The target was a NUDIX domain-containing protein from Erythrobacteraceae.

Target sequence: MLRLIPASLHRRGYRLAHAVRKVWWRLARPRLNGCAIVASDIEGRLLLVRQSYGAGSWCFPTGGIRRGEDPEAAARRELREETGCEAHAMTLLGVQDDVLHGALHRVHVFATRISDTPRPDMREIIEARLFPPHSLPEPLSERTRRRLALWRERS

Starting minibinder: SPEEEIDALIMRMGYEHLMGKIDKYGKQLDPKRVAIARKLIREAFAKAKNPEEAEKGMDAVDEALHQL

Predicted complex (target, then binder):
């Protein structure tokens, strides 16, 4: 049976991915700081986005915290930049540590309310939608599931 | 050819993934290092004809950043 992708092409893909991770690791050491935002509307629907890079799966809005920037201010900025939504009161749910491509990410997870209709920025985010919490799109990444679980526990 | 199309996809995915991470997290890093990295990454992928050349280009970028 003929294969669509030879084993040598799979290996070349993995080799390039490894080399890309090395460059990223060189830039990102020792630790990155980020934020993630679990935003809900008055109906209790959760805002999820799809990124233009990576696997293209649904996740919560996330972004980096700039040098000297307050984590809550970063979360408000990222939510606005990625989706056009203005956060109401924000609550820090917790901090989760991720390892992504060899870099440590300390992620500040916030909960907030929104009343805007989300609009993707069409640069990093290609879709932004509100989902009922019982009908979330699948599959969700382990990171997204951990953030969802934290929100359910603390909300 | 199918192989060339797959190679192009592999390289595009690698480039976009790396540049996306820099876009998302780069503002908390040293801006001079980020600017150099962006330039070197773009140059390496622009001249690479296949994933093996892109891999070698990334190894060279890694070494160049190490020297900064």
């Amino acid at each position: 049976m003929l294969r669509l992708i030879p084993a040598s092409l799979h290996r070349r893909g993995y080799r390039l991915a490894h080399a890309v991770r090395k460059v990223w690791w060189r830039l990102a050491r020792p630790r990155l700081n980020g934020c993630a935002i679990v935003a809900s509307d008055i109906e209790g629907r959760l805002l999820l986005v799809r990124q233009s890079y990576g696997a293209g799966s649904w996740c919560f809005p996330t972004g980096g915290i700039r040098r000297g920037e307050d984590p809550e201010a970063a979360a408000r900025r990222e939510l606005r930049e990625e989706t056009g939504c203005e956060a109401h009161a924000m609550t820090l749910l917790g901090v989760q540590d991720d390892v992504l491509h060899g870099a440590l990410h300390r992620v500040h997870v916030f909960a907030t309310r929104i009343s805007d209709t989300p609009r993707p920025d069409m640069r990093e985010i290609i879709e932004a939608r509100l989902f009922p919490p019982h009908s979330l799109p699948e599959p969700l990444s382990e990171r997204t599931r951990r953030r969802l679980a934290l929100w359910r526990e603390r909300s | 050819s199918p192989e060339e199309e797959i190679d192009a996809l592999i390289m595009r995915m690698g480039y976009e993934h790396l540049m996306g991470k820099i876009d998302k997290y780069g503002k908390q890093l040293d801006p001079k290092r980020v600017a150099i990295a962006r330039k070197l990454i773009r140059e390496a992928f622009a001249k690479a004809k296949n994933p093996e050349e892109a891999e070698k280009g990334m190894d060279a970028v890694d070494e160049a950043l190490h020297q900064l």

All structures and outcomes described here were model predictions, untested by experiment.

## Mutant 1: D7Y, K21L

Modeling suggested that, upon replacements D7Y and K21L in helix 1, the binder gained affinity. D7 had formed a salt bridge with target R12; tyrosine hydrogen-bonded to R12 and lay against both it and target L9. Leucine kept lysine's contact with target W24, offering that ring a wholly nonpolar partner. Either could have contributed, and the pair became the reference.

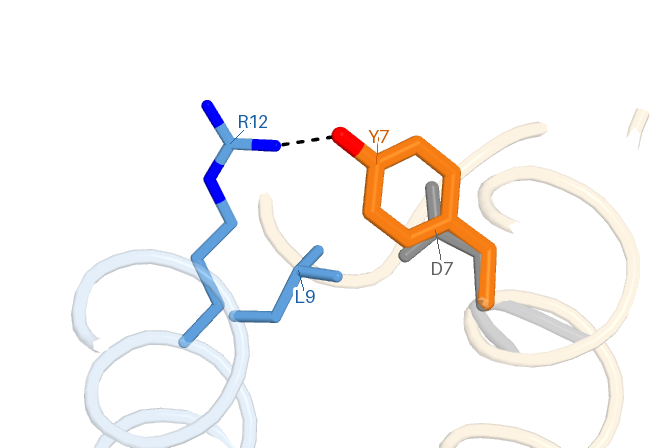
D7Y beside target L9 and R12, with the old side chain gray, the new one orange and target residues blue. Dashes in these pictures mark polar contacts in a single prediction; some don't hold up in repeat predictions, and the text doesn't count them.

## Mutant 2: Y7N, V34F, F45L

With Y7N in helix 1 and V34F and F45L in helix 2, the reference was predicted to remain much the better binder. Y7 had engaged target L9 and R12, V34 had grazed target L27, and F45 had met target L16. The mutant could not be placed reliably, leaving the cause unresolved.

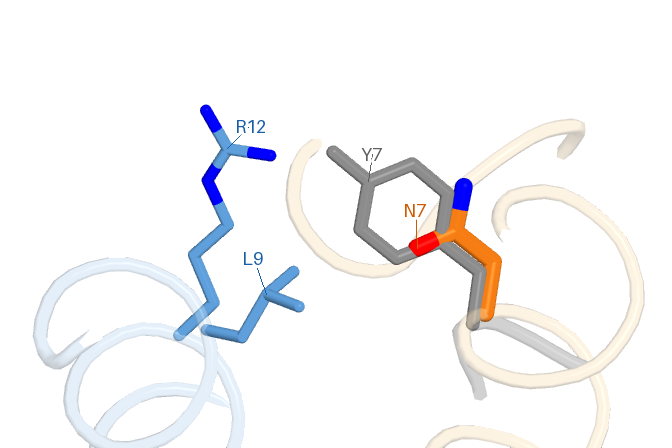
Y7N overlaid on the earlier pose, with target L9 and R12.

## Mutant 3: I6E, G14R, D59E

On this prediction, I6E and G14R in helix 1, with D59E in helix 3, made binding stronger. Glutamate at position 6 kept target L9 but lost I5, and E59 gave up the salt bridge to target K22. Where glycine had scarcely reached target V20, R14 rested against target L16 and A17, plausibly filling empty space. Binder H17 also gained contacts with target Y53, G54 and H101. All three replacements entered the reference.

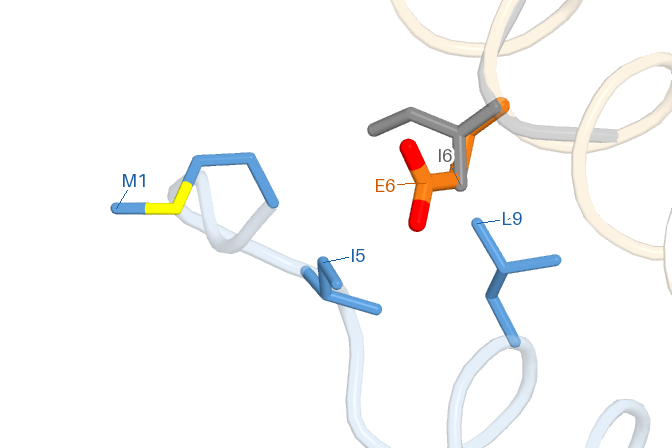
I6E near target M1, I5 and L9.

## Mutant 4: K24V, Y25L

Together, K24V and Y25L in helix 1 greatly hindered modeled binding. K24 had formed salt bridges with target E82 and E124 and hydrogen bonds with the backbone of target T62 and G64; valine made no lasting contact. Y25 had nestled among target W24, L32, G63, G64, L100 and H105, of which leucine retained only W24 and L100. Lost charge pairing and poorer filling probably both mattered.

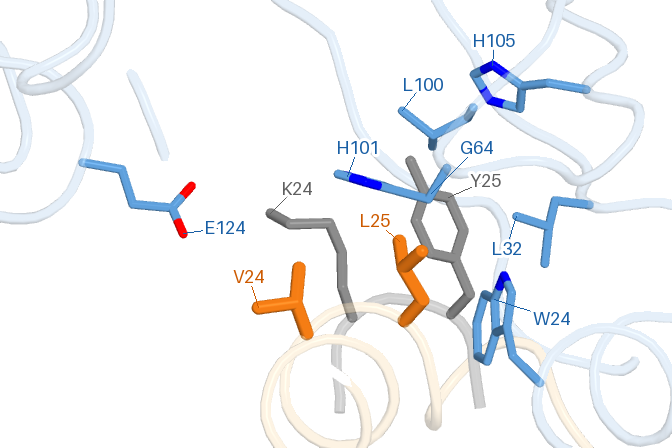
Y25L and K24V near target W24, L32, G64, L100 and E124.

## Mutant 5: L29Y

For predicted binding, L29Y, in the loop after helix 1, was detrimental. Leucine had leaned on target L27, whereas tyrosine met target A28 and L32 and hydrogen-bonded to the R31 backbone. Binder L21, Y25 and Q28 each lost an interaction, suggesting that the ring disturbed its neighbors.

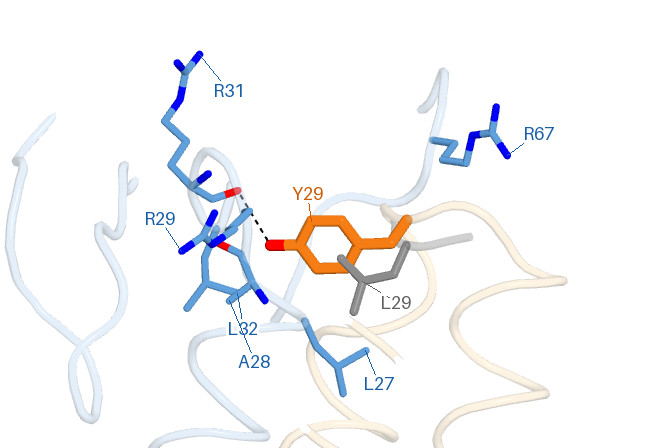
L29Y among target L27, A28, R31 and L32.

## Mutant 6: K24N, Q28I

Upon K24N and Q28I in helix 1, the binder lost much of its computed affinity. N24 touched only target Y53, without lysine's salt bridges. Q28 had contacted target L32, N33 and R66 and hydrogen-bonded to the backbone of N33 and I65. Isoleucine, whose side chain cannot form such bonds, merely rested against target G64 and R66.

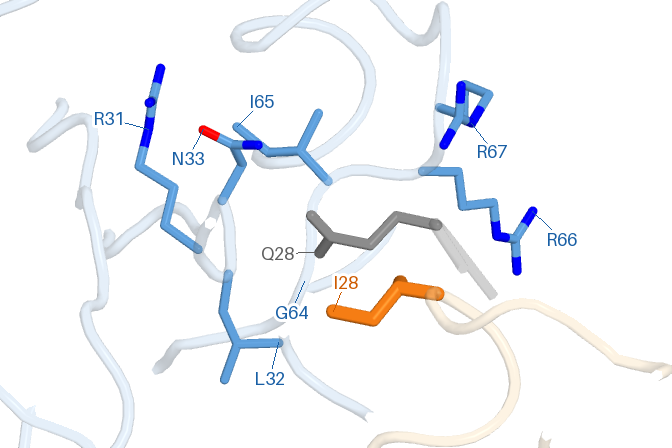
Q28I near target L32, N33, G64, I65 and R66.

## Mutant 7: D23T, K24A

The reference was expected to bind better than a mutant carrying D23T and K24A in helix 1. Threonine settled against target E124, which aspartate had only brushed. Alanine preserved the backbone hydrogen bond to target G64 but none of lysine's other interactions, the likelier source of the decline.

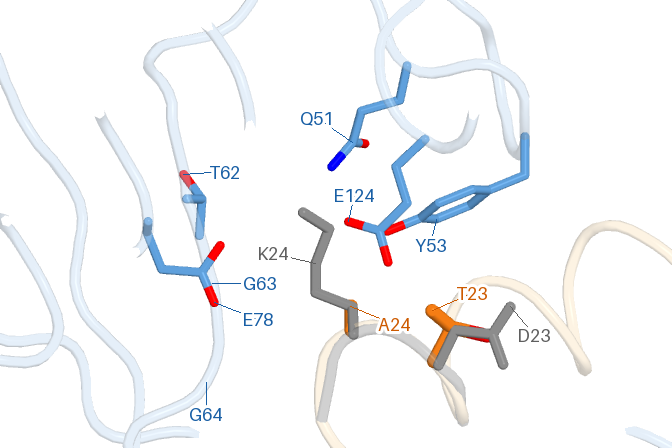
K24A and D23T near target T62, G63, G64 and E124.

## Mutant 8: Y25P

According to the model, Y25P made binding far weaker, and no dependable complex emerged. Proline removed the ring lodged among target W24, L32, L100 and H105. Lacking a backbone amide hydrogen, it may also have distorted helix 1.

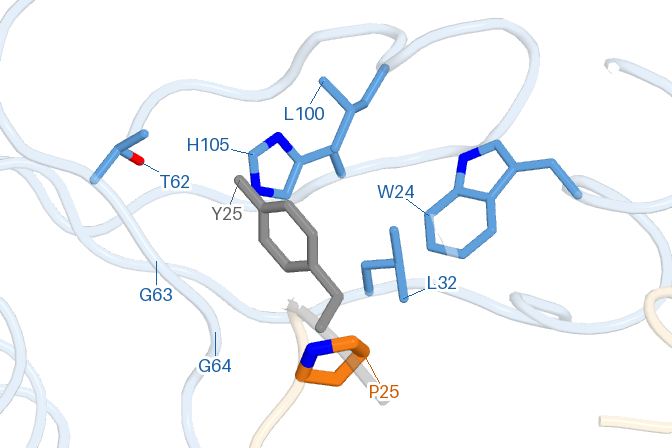
Y25P overlaid on the earlier pose, with target W24, L32, L100 and H105.

## Mutant 9: R33K, F45L, E52F

R33K and F45L in helix 2, with E52F in helix 3, severely hindered predicted binding. R33 had hydrogen-bonded to the backbone of target R26, F45 had met target L16, and E52 had no regular partner. The mutant's position was uncertain. It shared F45L with mutant 2, which cast suspicion on that replacement without isolating it.

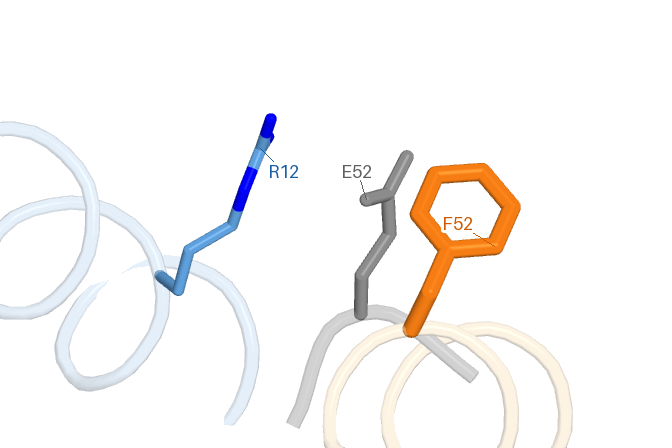
E52F overlaid on the earlier pose, with target R12.

## Mutant 10: I10L, D23T

For modeled binding, I10L and D23T in helix 1 were about neutral, and neither was kept. Both isoleucine and leucine only skimmed target G13, T23 found no stable partner, and binder F45 lost target L16. Tolerance of D23T here pointed to K24A as the likely liability in mutant 7.

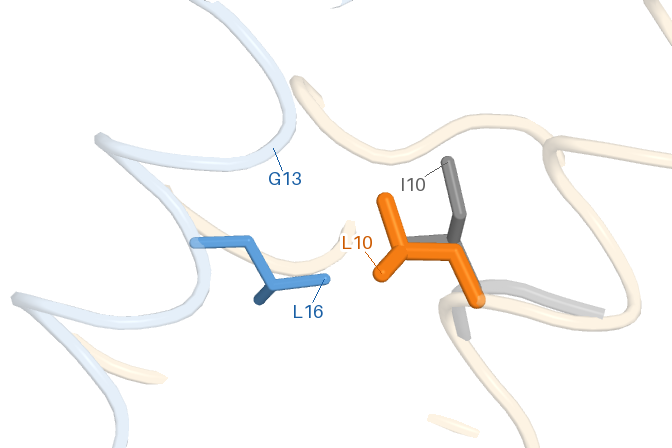
I10L beside target G13 and L16.

## Mutant 11: L18R

Modeling suggested that L18R in helix 1 cost the binder much of its affinity. Leucine had sat against target V20 and W24; with arginine, no trustworthy arrangement was found. This greasy patch probably could not accommodate a charge.

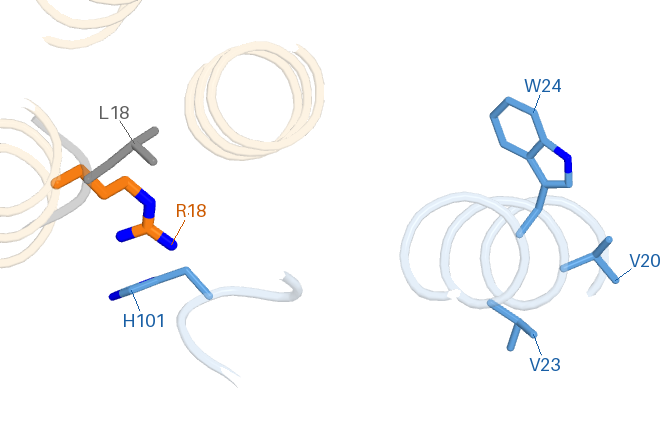
L18R near target V20, V23, W24 and H101.

## Mutant 12: K24E, Y25S, A54Y

Against K24E and Y25S in helix 1, combined with A54Y in helix 3, the reference stayed by far the better predicted binder. Glutamate reversed the charge that had paired with target E82 and E124 and made no persistent contact. Serine only grazed target W24, leaving tyrosine's other partners. Y54, like alanine, touched target L16.

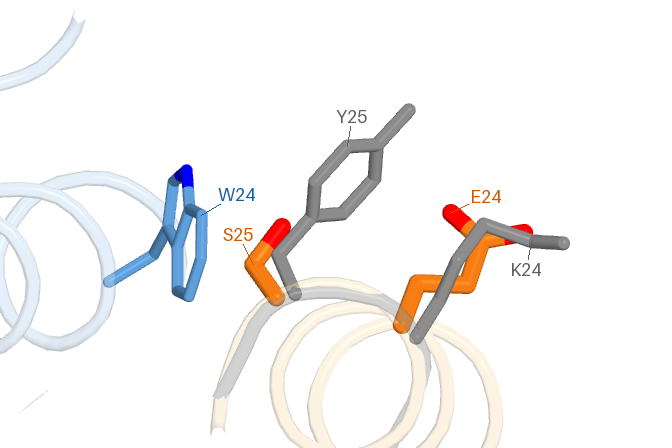
Y25S and K24E with target W24.

## Mutant 13: Q28E, E52K

On this prediction, Q28E in helix 1 and E52K in helix 3 made binding much weaker. Position 52 stayed unengaged, while E28 retained only target L32. Glutamine's amide can donate hydrogen bonds and a carboxylate cannot, which may explain the lost bonds to the backbone of target N33 and I65.

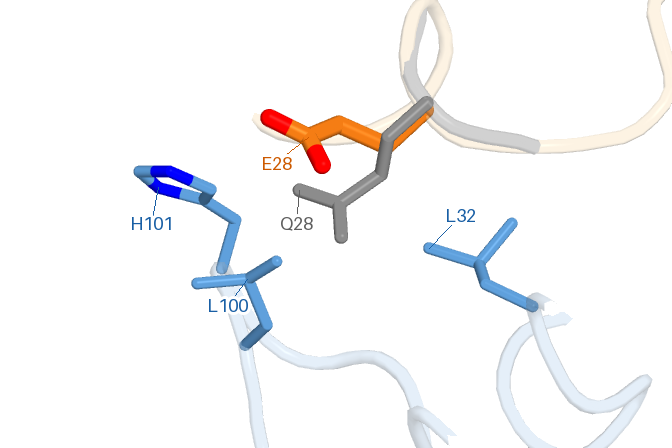
Q28E with target L32, L100 and H101.

## Mutant 14: K27M, L29K, L65E

K27M in helix 1, L29K in the loop and L65E in helix 3 greatly hindered computed binding. Methionine removed a like charge near target R66, but both leucines, which had contacted target L27, became charged. That may have outweighed any relief, although the complex was too uncertain to tell.

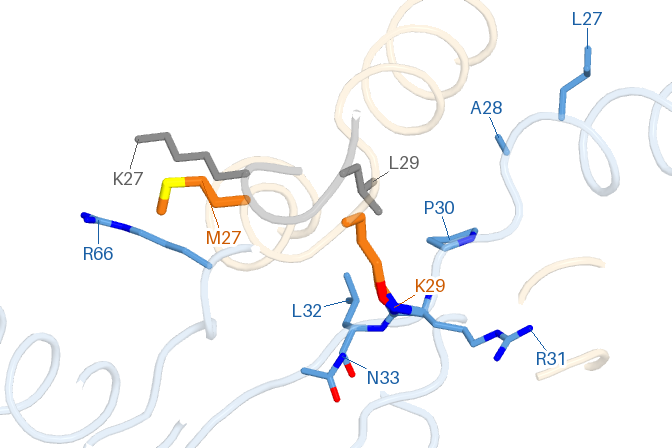
L29K and K27M near target L27, A28, L32 and R66.

## Mutant 15: Y25R

For predicted binding, Y25R in helix 1 was detrimental. Arginine kept only target W24 among tyrosine's partners, and new contacts from binder L29 to target W24 and A28 did not compensate. Length alone apparently could not substitute for a broad aromatic ring.

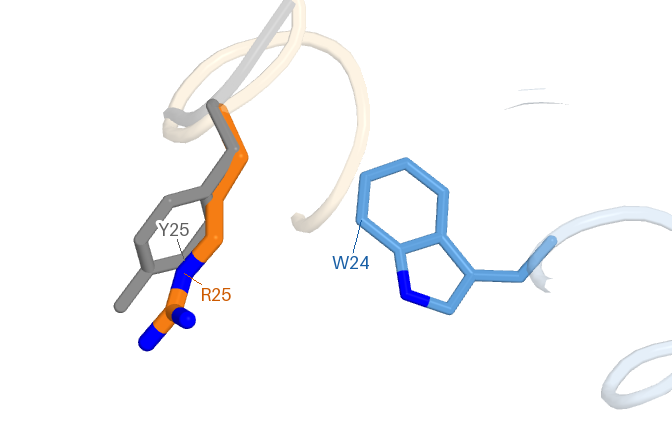
Y25R with target W24.

## Mutant 16: L21V

Upon L21V in helix 1, the binder lost modeled affinity. Valine still met target W24 and H101 but no longer L100, and binder Y25 lost target L32. The shorter side chain probably underfilled the site.

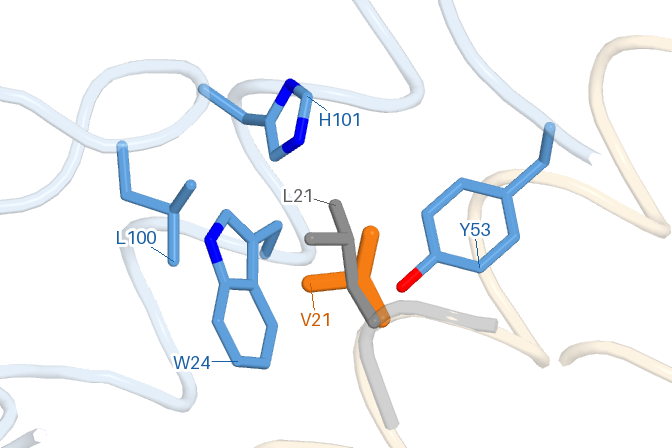
L21V among target W24, Y53, L100 and H101.

## Mutant 17: P2W

With P2W at the start of helix 1, the mutant was predicted to roughly match the reference and was not adopted. Proline had no consistent partner, and tryptophan's new contact with target P6 seemed too peripheral to matter.

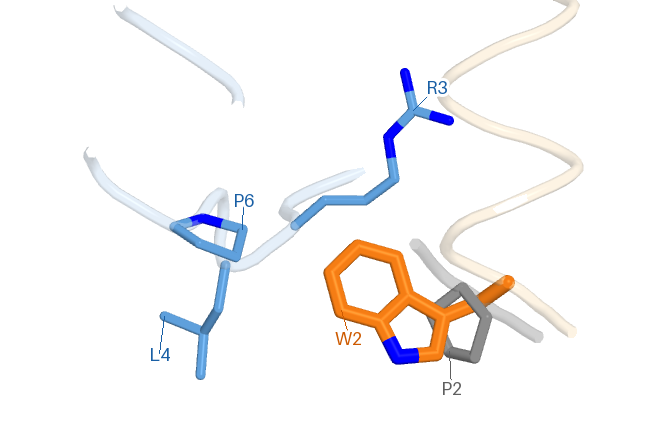
P2W near target R3, L4 and P6.

## Mutant 18: P2Y, Y7F

In the model, P2Y and Y7F in helix 1 made binding little different, so the reference stood. Y2 remained unengaged. F7 kept tyrosine's contact with target L9 and also met R12, suggesting that the hydroxyl was dispensable.

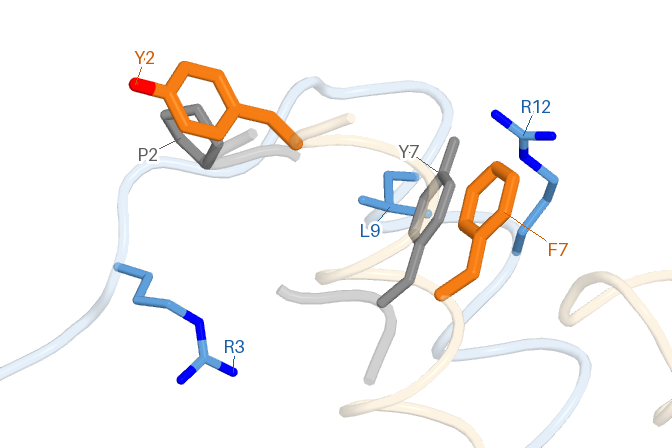
Y7F and P2Y near target R3, L9 and R12.

## Mutant 19: H17M

For this binder, H17M in helix 1 helped predicted binding and was kept. Histidine had contacted target Y53, G54 and H101, hydrogen-bonding to the last; methionine simply lay against H101. Binder Y25 gained a hydrogen bond to target H105 and binder K27 a backbone bond to target R67, while binder H66 lost its bond to target R26. Flexible methionine may have let the helix seat better, though the contacts did not fully explain the gain.

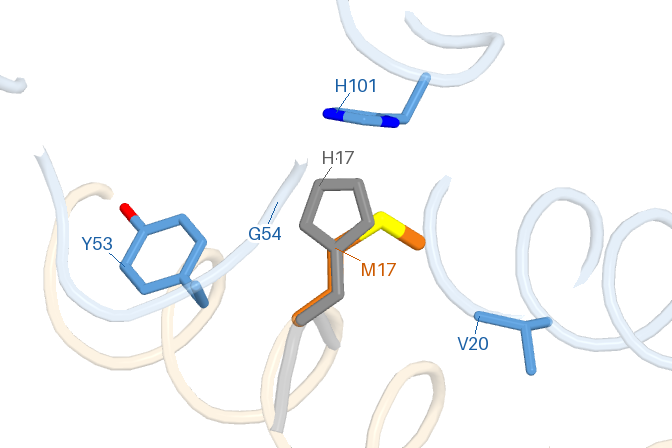
H17M near target V20, Y53, G54 and H101.

## The final design

Mutant 19 was the best overall. It carried I6E, D7Y, G14R, H17M, K21L and D59E, and was predicted to bind far better than the starting design, with a confidently modeled interface.

Final sequence: SPEEEEYALIMRMRYEMLMGLIDKYGKQLDPKRVAIARKLIREAFAKAKNPEEAEKGMEAVDEALHQL

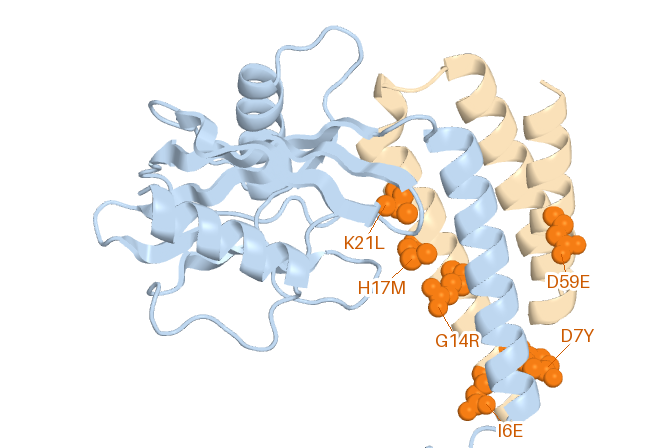
The final complex, with the target pale blue, the binder pale orange and side chains changed from the start as orange spheres.

The predictions favored an interface carried by the later part of binder helix 1. Binder L18 and L21 supplied nonpolar bulk around target W24, and Y25 set an aromatic ring among target W24, L32, L100 and H105. Methionine was preferred to histidine at position 17. Beside this cluster, binder K24 offered a positive charge to target E82 and E124, and Q28 an amide to the target backbone, although both were replaced only in combinations. Leucine suited binder position 29, and either tyrosine or phenylalanine suited position 7.

The predictions argued against arginine at binder position 18, a shorter side chain at 21, proline or arginine at 25, and tyrosine at 29. Less directly, they discouraged replacing binder K24, Q28 or F45, or placing charges against target L27. Extra bulk at binder position 2 brought no predicted benefit.